Target, the lysine N-acyltransferase MbtK from Streptomycetaceae: MTSNALPAITLAPIDVDDAELLHAWWNEPSVAYEWGNWPTPLSAMRERIERDIEDTNQDNFLVLREDGTPVGAVFLGDQSMADGTARIRFLVDPEHRGRGYARAAVDAAVDFAFGELPLYRLDADPHTTNAPALAALAGAGFTHEGVKRSACIHRGRRLDLAVLSLLRPEWEAMERPRSWDR

Starting minibinder: MDEEVEELFELAELAIKGKLKPEEQERFIELQVKMLDKLSGEEAIEIYKKYKKWLKRRMREKR

The predicted pose of the binder on its target:
Amino acid sequence: MTSNALPAITLAPIDVDDAELLHAWWNEPSVAYEWGNWPTPLSAMRERIERDIEDTNQDNFLVLREDGTPVGAVFLGDQSMADGTARIRFLVDPEHRGRGYARAAVDAAVDFAFGELPLYRLDADPHTTNAPALAALAGAGFTHEGVKRSACIHRGRRLDLAVLSLLRPEWEAMERPRSWDR
Amino acid sequence: MDEEVEELFELAELAIKGKLKPEEQERFIELQVKMLDKLSGEEAIEIYKKYKKWLKRRMREKR
């Protein structure tokens, strides 16, 4: 066993009652920078959550530690069954960073995506400057495929996005415990 | 007649009826992945919608 044992977490479907928490995270400066968020009112967040609940191509989860405390979120979107693909995005509450929750969340999301959905490929595209997200994705087995140059803008500056992916055969070959086995 | 395609559509019917069992869920995932390059994109999307409605209902019921 490695010395980097991850914290135990579970994924819980986001419901409209989580809107205030998500709104607070969404508007937190470091999260807004990493995601390129525009400020949104709480009512718009509730409406987005309601739409996502009914959208068969979107699955959104809170990341809960064992005592039920929300420490982050995972968004599995842009699901395309014509191609068997989806895109993962994730965040960790700034107050809970540095404790392995990002990597634990990515592992759990990967296990949901391949174990519960008929996907072949997962995409992730964090800012190239987001070292924690890049480390979590690399640790979860994602492959760095390249960089989308000047792919987004935040506070008047253009930023690059990293292009990372994980394939179903790579997930199937992993020897780590699956999240449903914990 | 392709037996696995028949099985796939039968599993989709079980999902619509809310009668899909856990072992049938695993088989349904396996067949959807296996058949991605044999179904039209339209057929793959429709089968996935049936599965996802069942799965999302099941996730809500596990509270």

The binder's second and third helices lay across the target's E116–P118 stretch, neighboring M81 and F112, and a polar patch spanning D52–D59. Every structure and binding verdict here came from computation, not experiment. Replacements were always made in the binder, on the best design so far, called the template.

Round 1 introduced A44I and K49Y at third-helix positions that only grazed the target's M81 and T56, respectively. The pair was predicted to weaken binding greatly. No reliable pose emerged, which such marginal contacts did not explain.

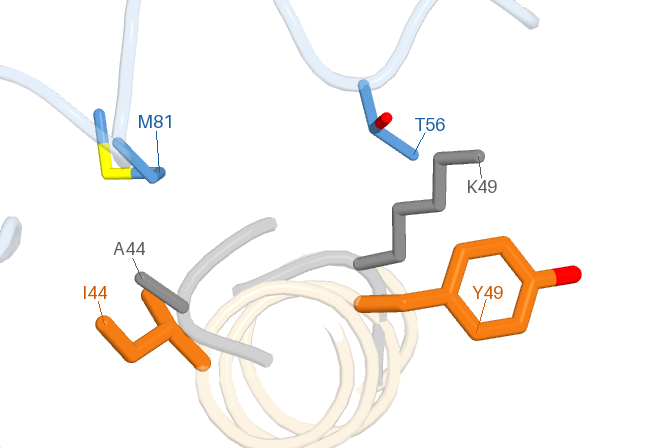
A44I and K49Y with target T56 and M81; close-ups show old side chains in gray, new ones in orange and target residues in blue. Only one of the repeated predictions is pictured each time, with dashes for its possible hydrogen bonds; the text goes by what most predictions agree on, which may be fewer bonds.

Round 2 combined L36Q and K52P. L36 rested on the target's G84, while K52 formed a salt bridge with target D59, hydrogen-bonded to Q79 and the T56 backbone, and touched L117. Binding was predicted to diminish sharply, with no dependable pose. Proline lacks lysine's charge and may also have disrupted the helix.

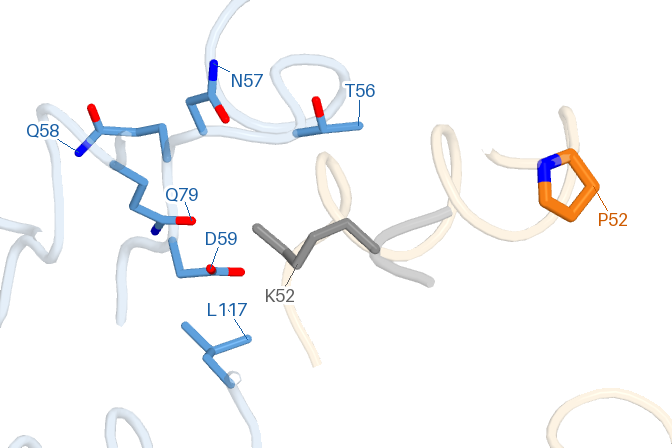
K52P on the template's pose, with target T56, D59, Q79 and L117.

Round 3 tested L36Y and K52E at the same positions. These were predicted to be very harmful, and the binder's placement was uncertain. Glutamate beside the target's D59 would plausibly turn attraction into repulsion, although L36Y may have contributed.

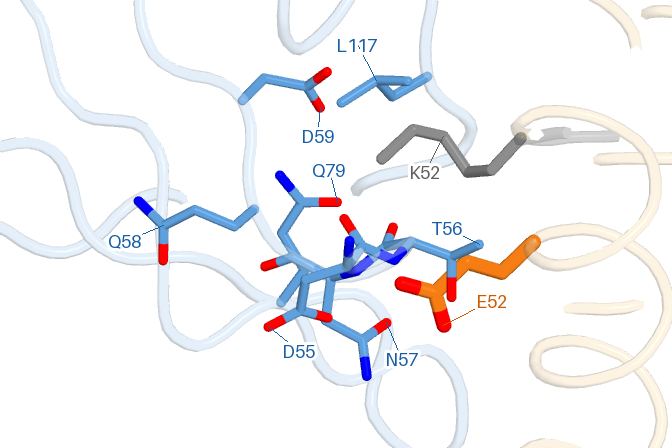
K52E on the template's pose, with target T56, D59, Q79 and L117.

Round 4 paired Q25R with A44Q. Q25, in the second helix, hydrogen-bonded to the target's E116, and A44 brushed its M81. The pair was predicted to strengthen binding greatly and became the template. R25 formed a salt bridge with E116 and lay against target W180, whereas Q44 made no lasting contact. Binder I29 also shifted onto target G115 and W180. Arginine's ability to pair with an acid and lie against an aromatic ring made it the likelier contributor, though it was not tested alone.

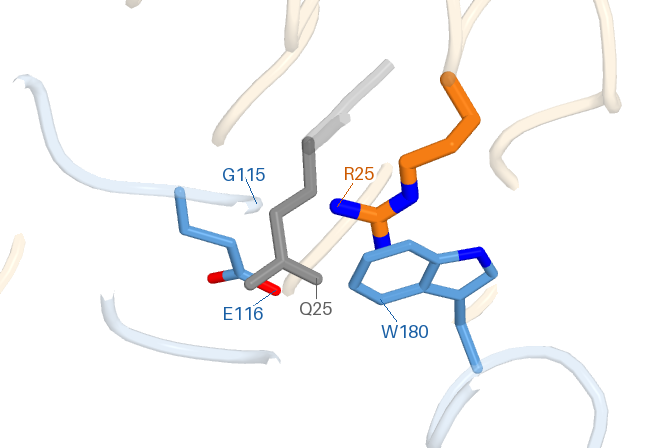
Q25R with target G115, E116 and W180, the old binder laid onto the new pose.

Round 5 brought in Q32L and Y48F. Q32 lay along the target's E116–P118, hydrogen-bonding to its backbone, and Y48 rested on target M81 and P118. The replacements were predicted to be harmless but no help, so the template stayed. L32 covered G115–P118 and F48 kept tyrosine's partners, suggesting that nonpolar contact could stand in for the lost hydrogen bonds.

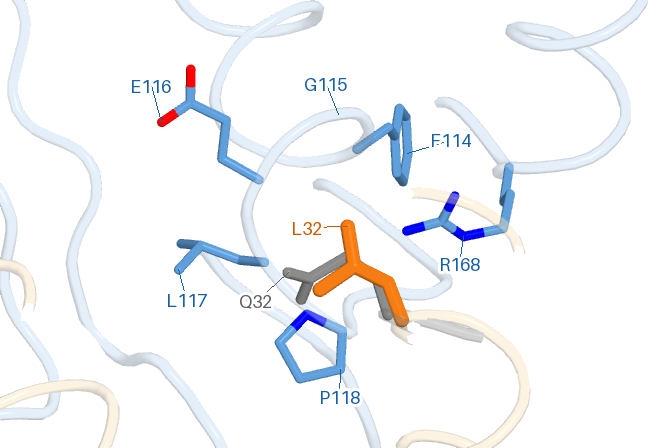
Q32L with target G115, E116, L117 and P118.

Round 6 made L36F and M59V. L36 now sat against the target's P118, L119 and Y120, and M59 against its F112. Together they were predicted to weaken binding substantially. F36 retained only P118, and V59 touched target P13 instead of F112. The ring may have fitted poorly, and valine was probably too short.

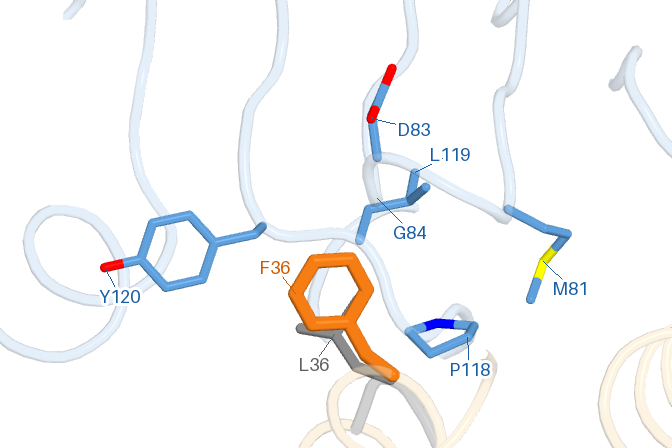
L36F with target P118, L119 and Y120.

Round 7 joined Q32L, at the contact with target E116–P118, to Q44T, at a position with no persistent partner. A large loss of binding was predicted. L32 reached only P118, T44 skimmed target M81, and binder R25 left target W180. Since round 5 had tolerated L32, threonine, which suits helices poorly, may have shifted the pose.

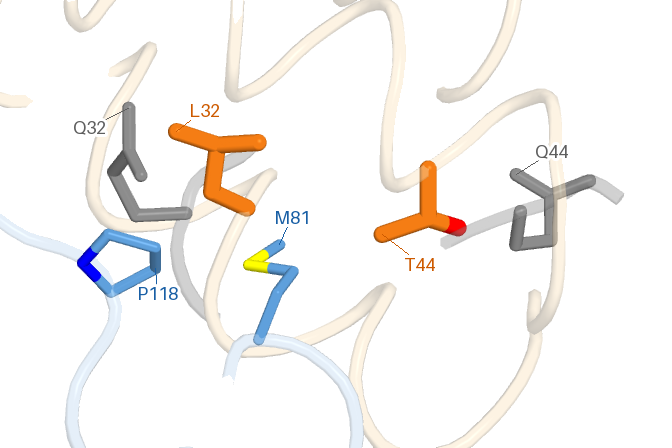
Q32L and Q44T with target M81 and P118, the old binder laid onto the new pose.

Round 8 introduced L39F and K52L. L39, in a loop, touched the target's M81 and P118, and K52 engaged its T56, D59, Q79 and L117. The pair was predicted to diminish binding severely and gave no credible pose. Like proline and glutamate, leucine could not supply the positive charge that D59 seemed to favor, although each had come with another replacement.

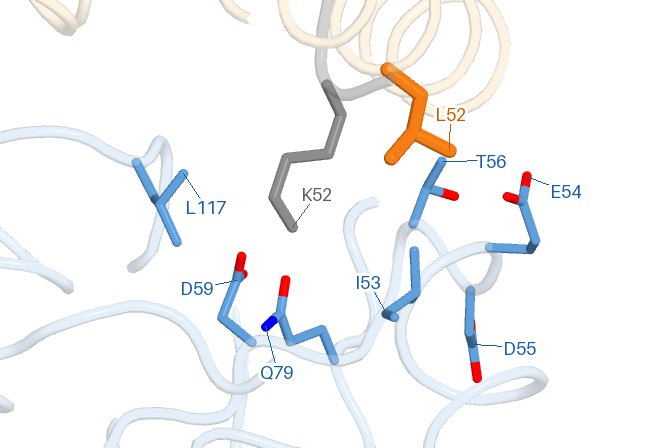
K52L on the template's pose, with target T56, D59, Q79 and L117.

Round 9 combined K17E, at a first-helix position without stable target contact, with Q32L, facing the target's E116–P118. This was predicted to boost binding, and both were carried forward. L32 covered G115–P118, binder R25 gained a hydrogen bond to the target's G115 backbone, and binder I29 reached target W171. E17 made no steady contact. Much the same contacts had appeared in round 5, so they did not fully explain the gain.

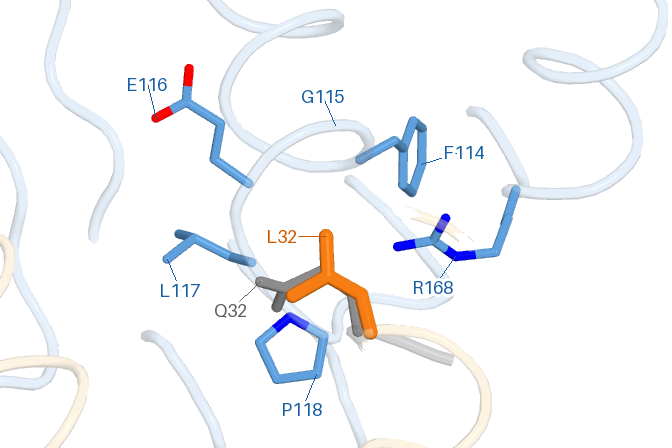
Q32L with target G115, E116, L117 and P118.

Round 10 tested Y48W and Y51M. Y48 lay on the target's M81 and P118, while Y51 hydrogen-bonded to its E116 backbone. The replacements were predicted to be strongly harmful, leaving no trustworthy pose. Tryptophan may have been too bulky, and methionine had no hydroxyl to keep the hydrogen bond.

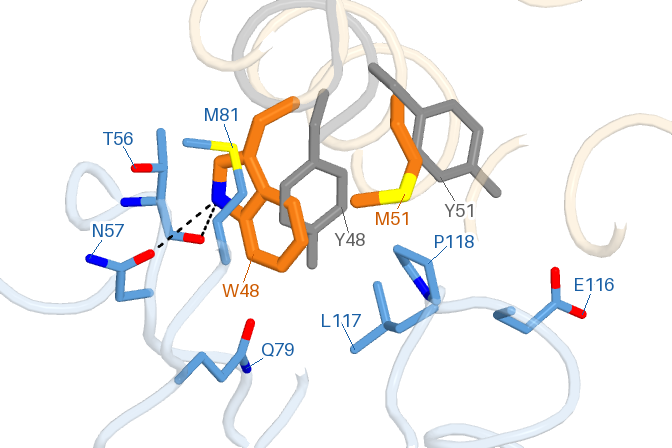
Y48W and Y51M with target M81, E116 and P118.

Round 11 paired Y48F, at the contact with target M81 and P118, with R63Y. The terminal R63 formed a salt bridge with target D18, touched A12 and P13, and hydrogen-bonded to the P13 backbone. Binding was predicted to weaken. F48 kept its partners, but Y63 only leaned on P13. As round 5 had tolerated F48, the lost polar contacts of arginine were the likelier cause.

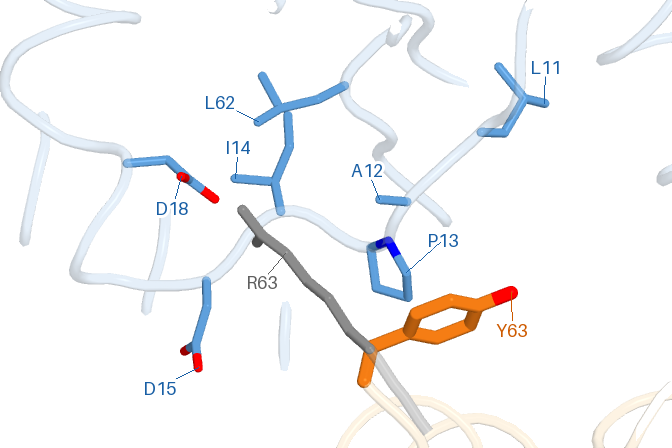
R63Y with target A12, P13 and D18.

Round 12 made I29V and L55V. I29 touched the target's W171 and W180, and L55 its F112. The pair was predicted to diminish binding. V29 kept only W171 and V55 had no regular partner, suggesting that the shorter side chains fell short of these aromatic rings.

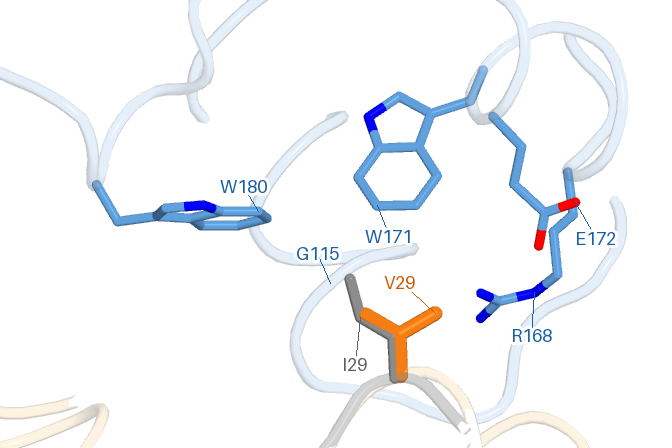
I29V with target W171 and W180.

Round 13 introduced R25E and K56R. R25 engaged the target's G115, E116 and W180, while K56 hydrogen-bonded to the target backbone at D52, I53, D55 and Q58. These were predicted to weaken binding drastically, and no clear pose was found. E25 probably repelled E116, and arginine's broad tip may not have fitted among the backbone carbonyls.

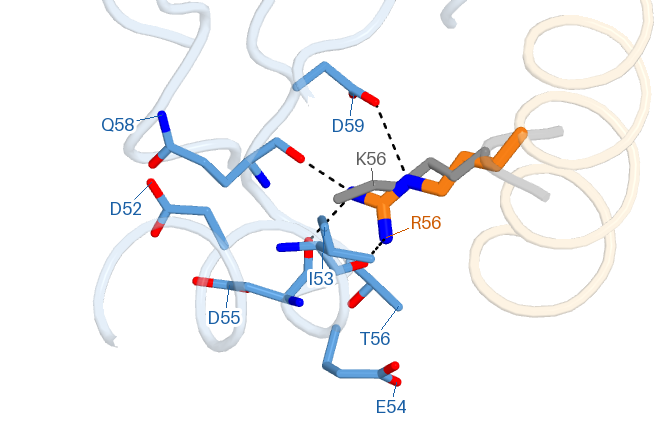
K56R with target D52, I53, D55 and Q58.

Round 14 combined K53H and R60W. K53 touched the target's T56, and R60 lay on target P13 and I53 while forming a salt bridge with D15. The prediction was that binding would diminish greatly. H53 lost T56, and W60 touched D15 and I53 without a salt bridge. Removing positive charges beside this acidic surface was a plausible cause.

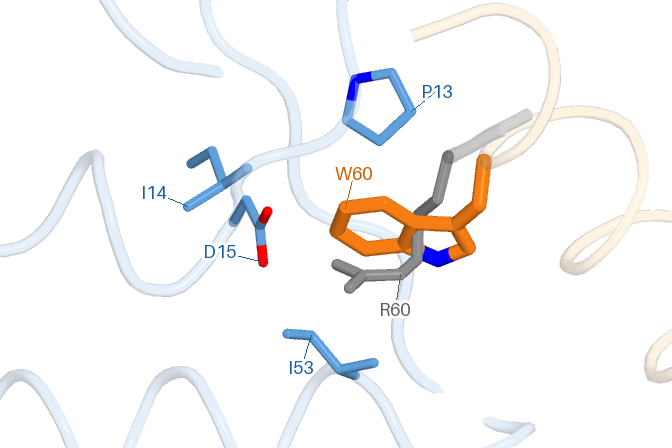
R60W with target P13, D15 and I53.

Round 15 tested R25L and L55V, where the old residues met the target's G115, E116 and W180, and its F112, respectively. They were predicted to be very harmful, with the pose unresolved. V55 had still allowed a pose in round 12, pointing to the loss of arginine's charge and hydrogen bonding.

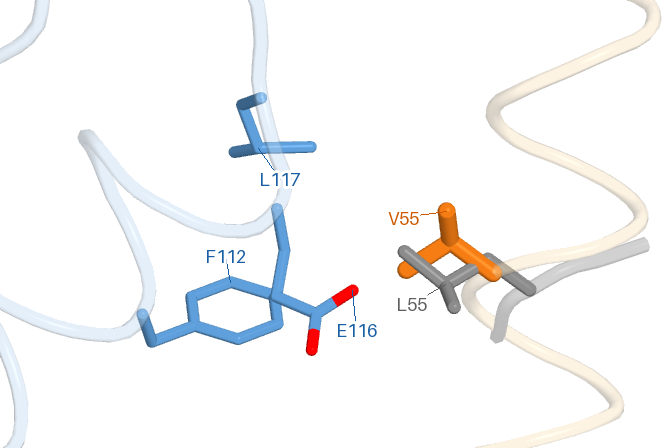
L55V with target F112, E116 and L117.

Round 16 paired R25E, opposite the target's E116, with Y48G, at the ring resting on target M81 and P118. Binding was predicted to weaken severely, and the binder had no convincing placement. Besides the charge reversal, glycine removed a packing surface and may have loosened the helix.

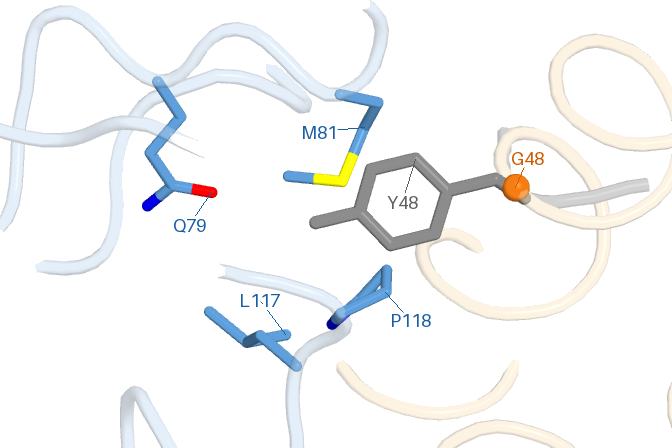
Y48G with target Q79, M81, L117 and P118.

Round 17 made R25Q and M59F. R25 held the salt bridge to target E116, and M59 contacted target F61 and F112. The pair was predicted to be highly harmful and yielded no reliable pose. Restoring the starting glutamine gave up the salt bridge, and rigid phenylalanine may have fitted less well than flexible methionine.

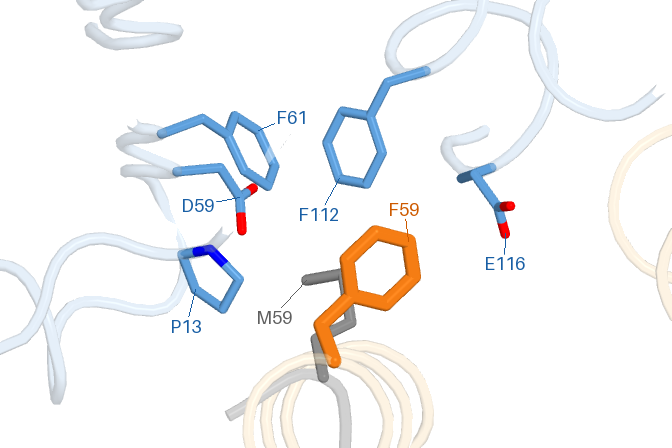
M59F with target P13, F61 and F112.

Round 18 introduced F28K and W54F. F28 lay against the target's E116, whereas W54 had no sustained target contact. The pair was predicted to strengthen binding and became the template. K28 formed a salt bridge with E116 and hydrogen-bonded to the target's G115 backbone, while binder K56 gained a salt bridge with target D59. F54 remained unengaged. Lysine probably suited this acidic spot better than a ring, though its effect was not isolated.

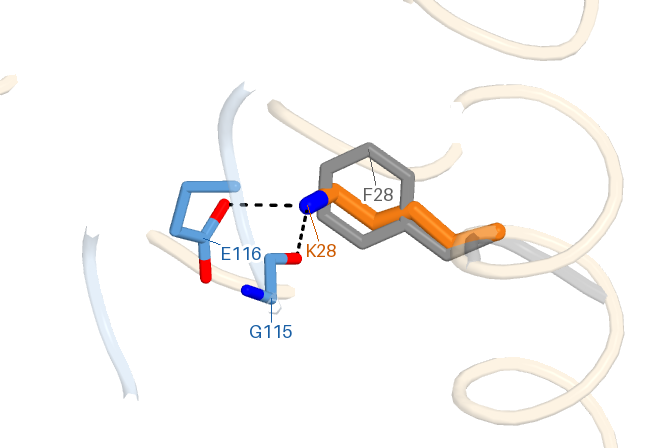
F28K with target G115 and E116.

The best design carried K17E, Q25R, F28K, Q32L, A44Q and W54F. Its modelled interface was confident, and it was predicted to bind far more strongly than the starting design.

Final sequence: MDEEVEELFELAELAIEGKLKPEERERKIELLVKMLDKLSGEEQIEIYKKYKKFLKRRMREKR

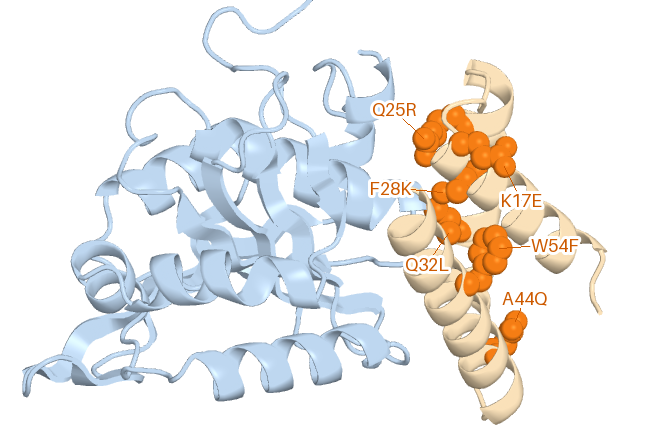
The final complex, with the target pale blue, the binder pale orange and side chains differing from the start as orange spheres.

Overall, the predictions favored positive charges around a nonpolar center, although paired replacements left individual contributions uncertain. Binder R25 and K28 suited the target's E116, K52 and K56 its D59 and nearby backbone, and R60 and R63 its D15 and D18. Aliphatic binder residues covered the rest: I29 on target W171 and W180, L32 and L36 along G115–Y120, and M59 on F61 and F112. Binder position 48 accommodated tyrosine or phenylalanine against target M81 and P118, and Y51 supplied a hydroxyl to the E116 backbone. The predictions argued against removing or reversing the charges at binder positions 25, 52, 60 and 63, shortening 29, 55 or 59 to valine, placing rings at 36 or 59, and putting glycine or tryptophan at 48.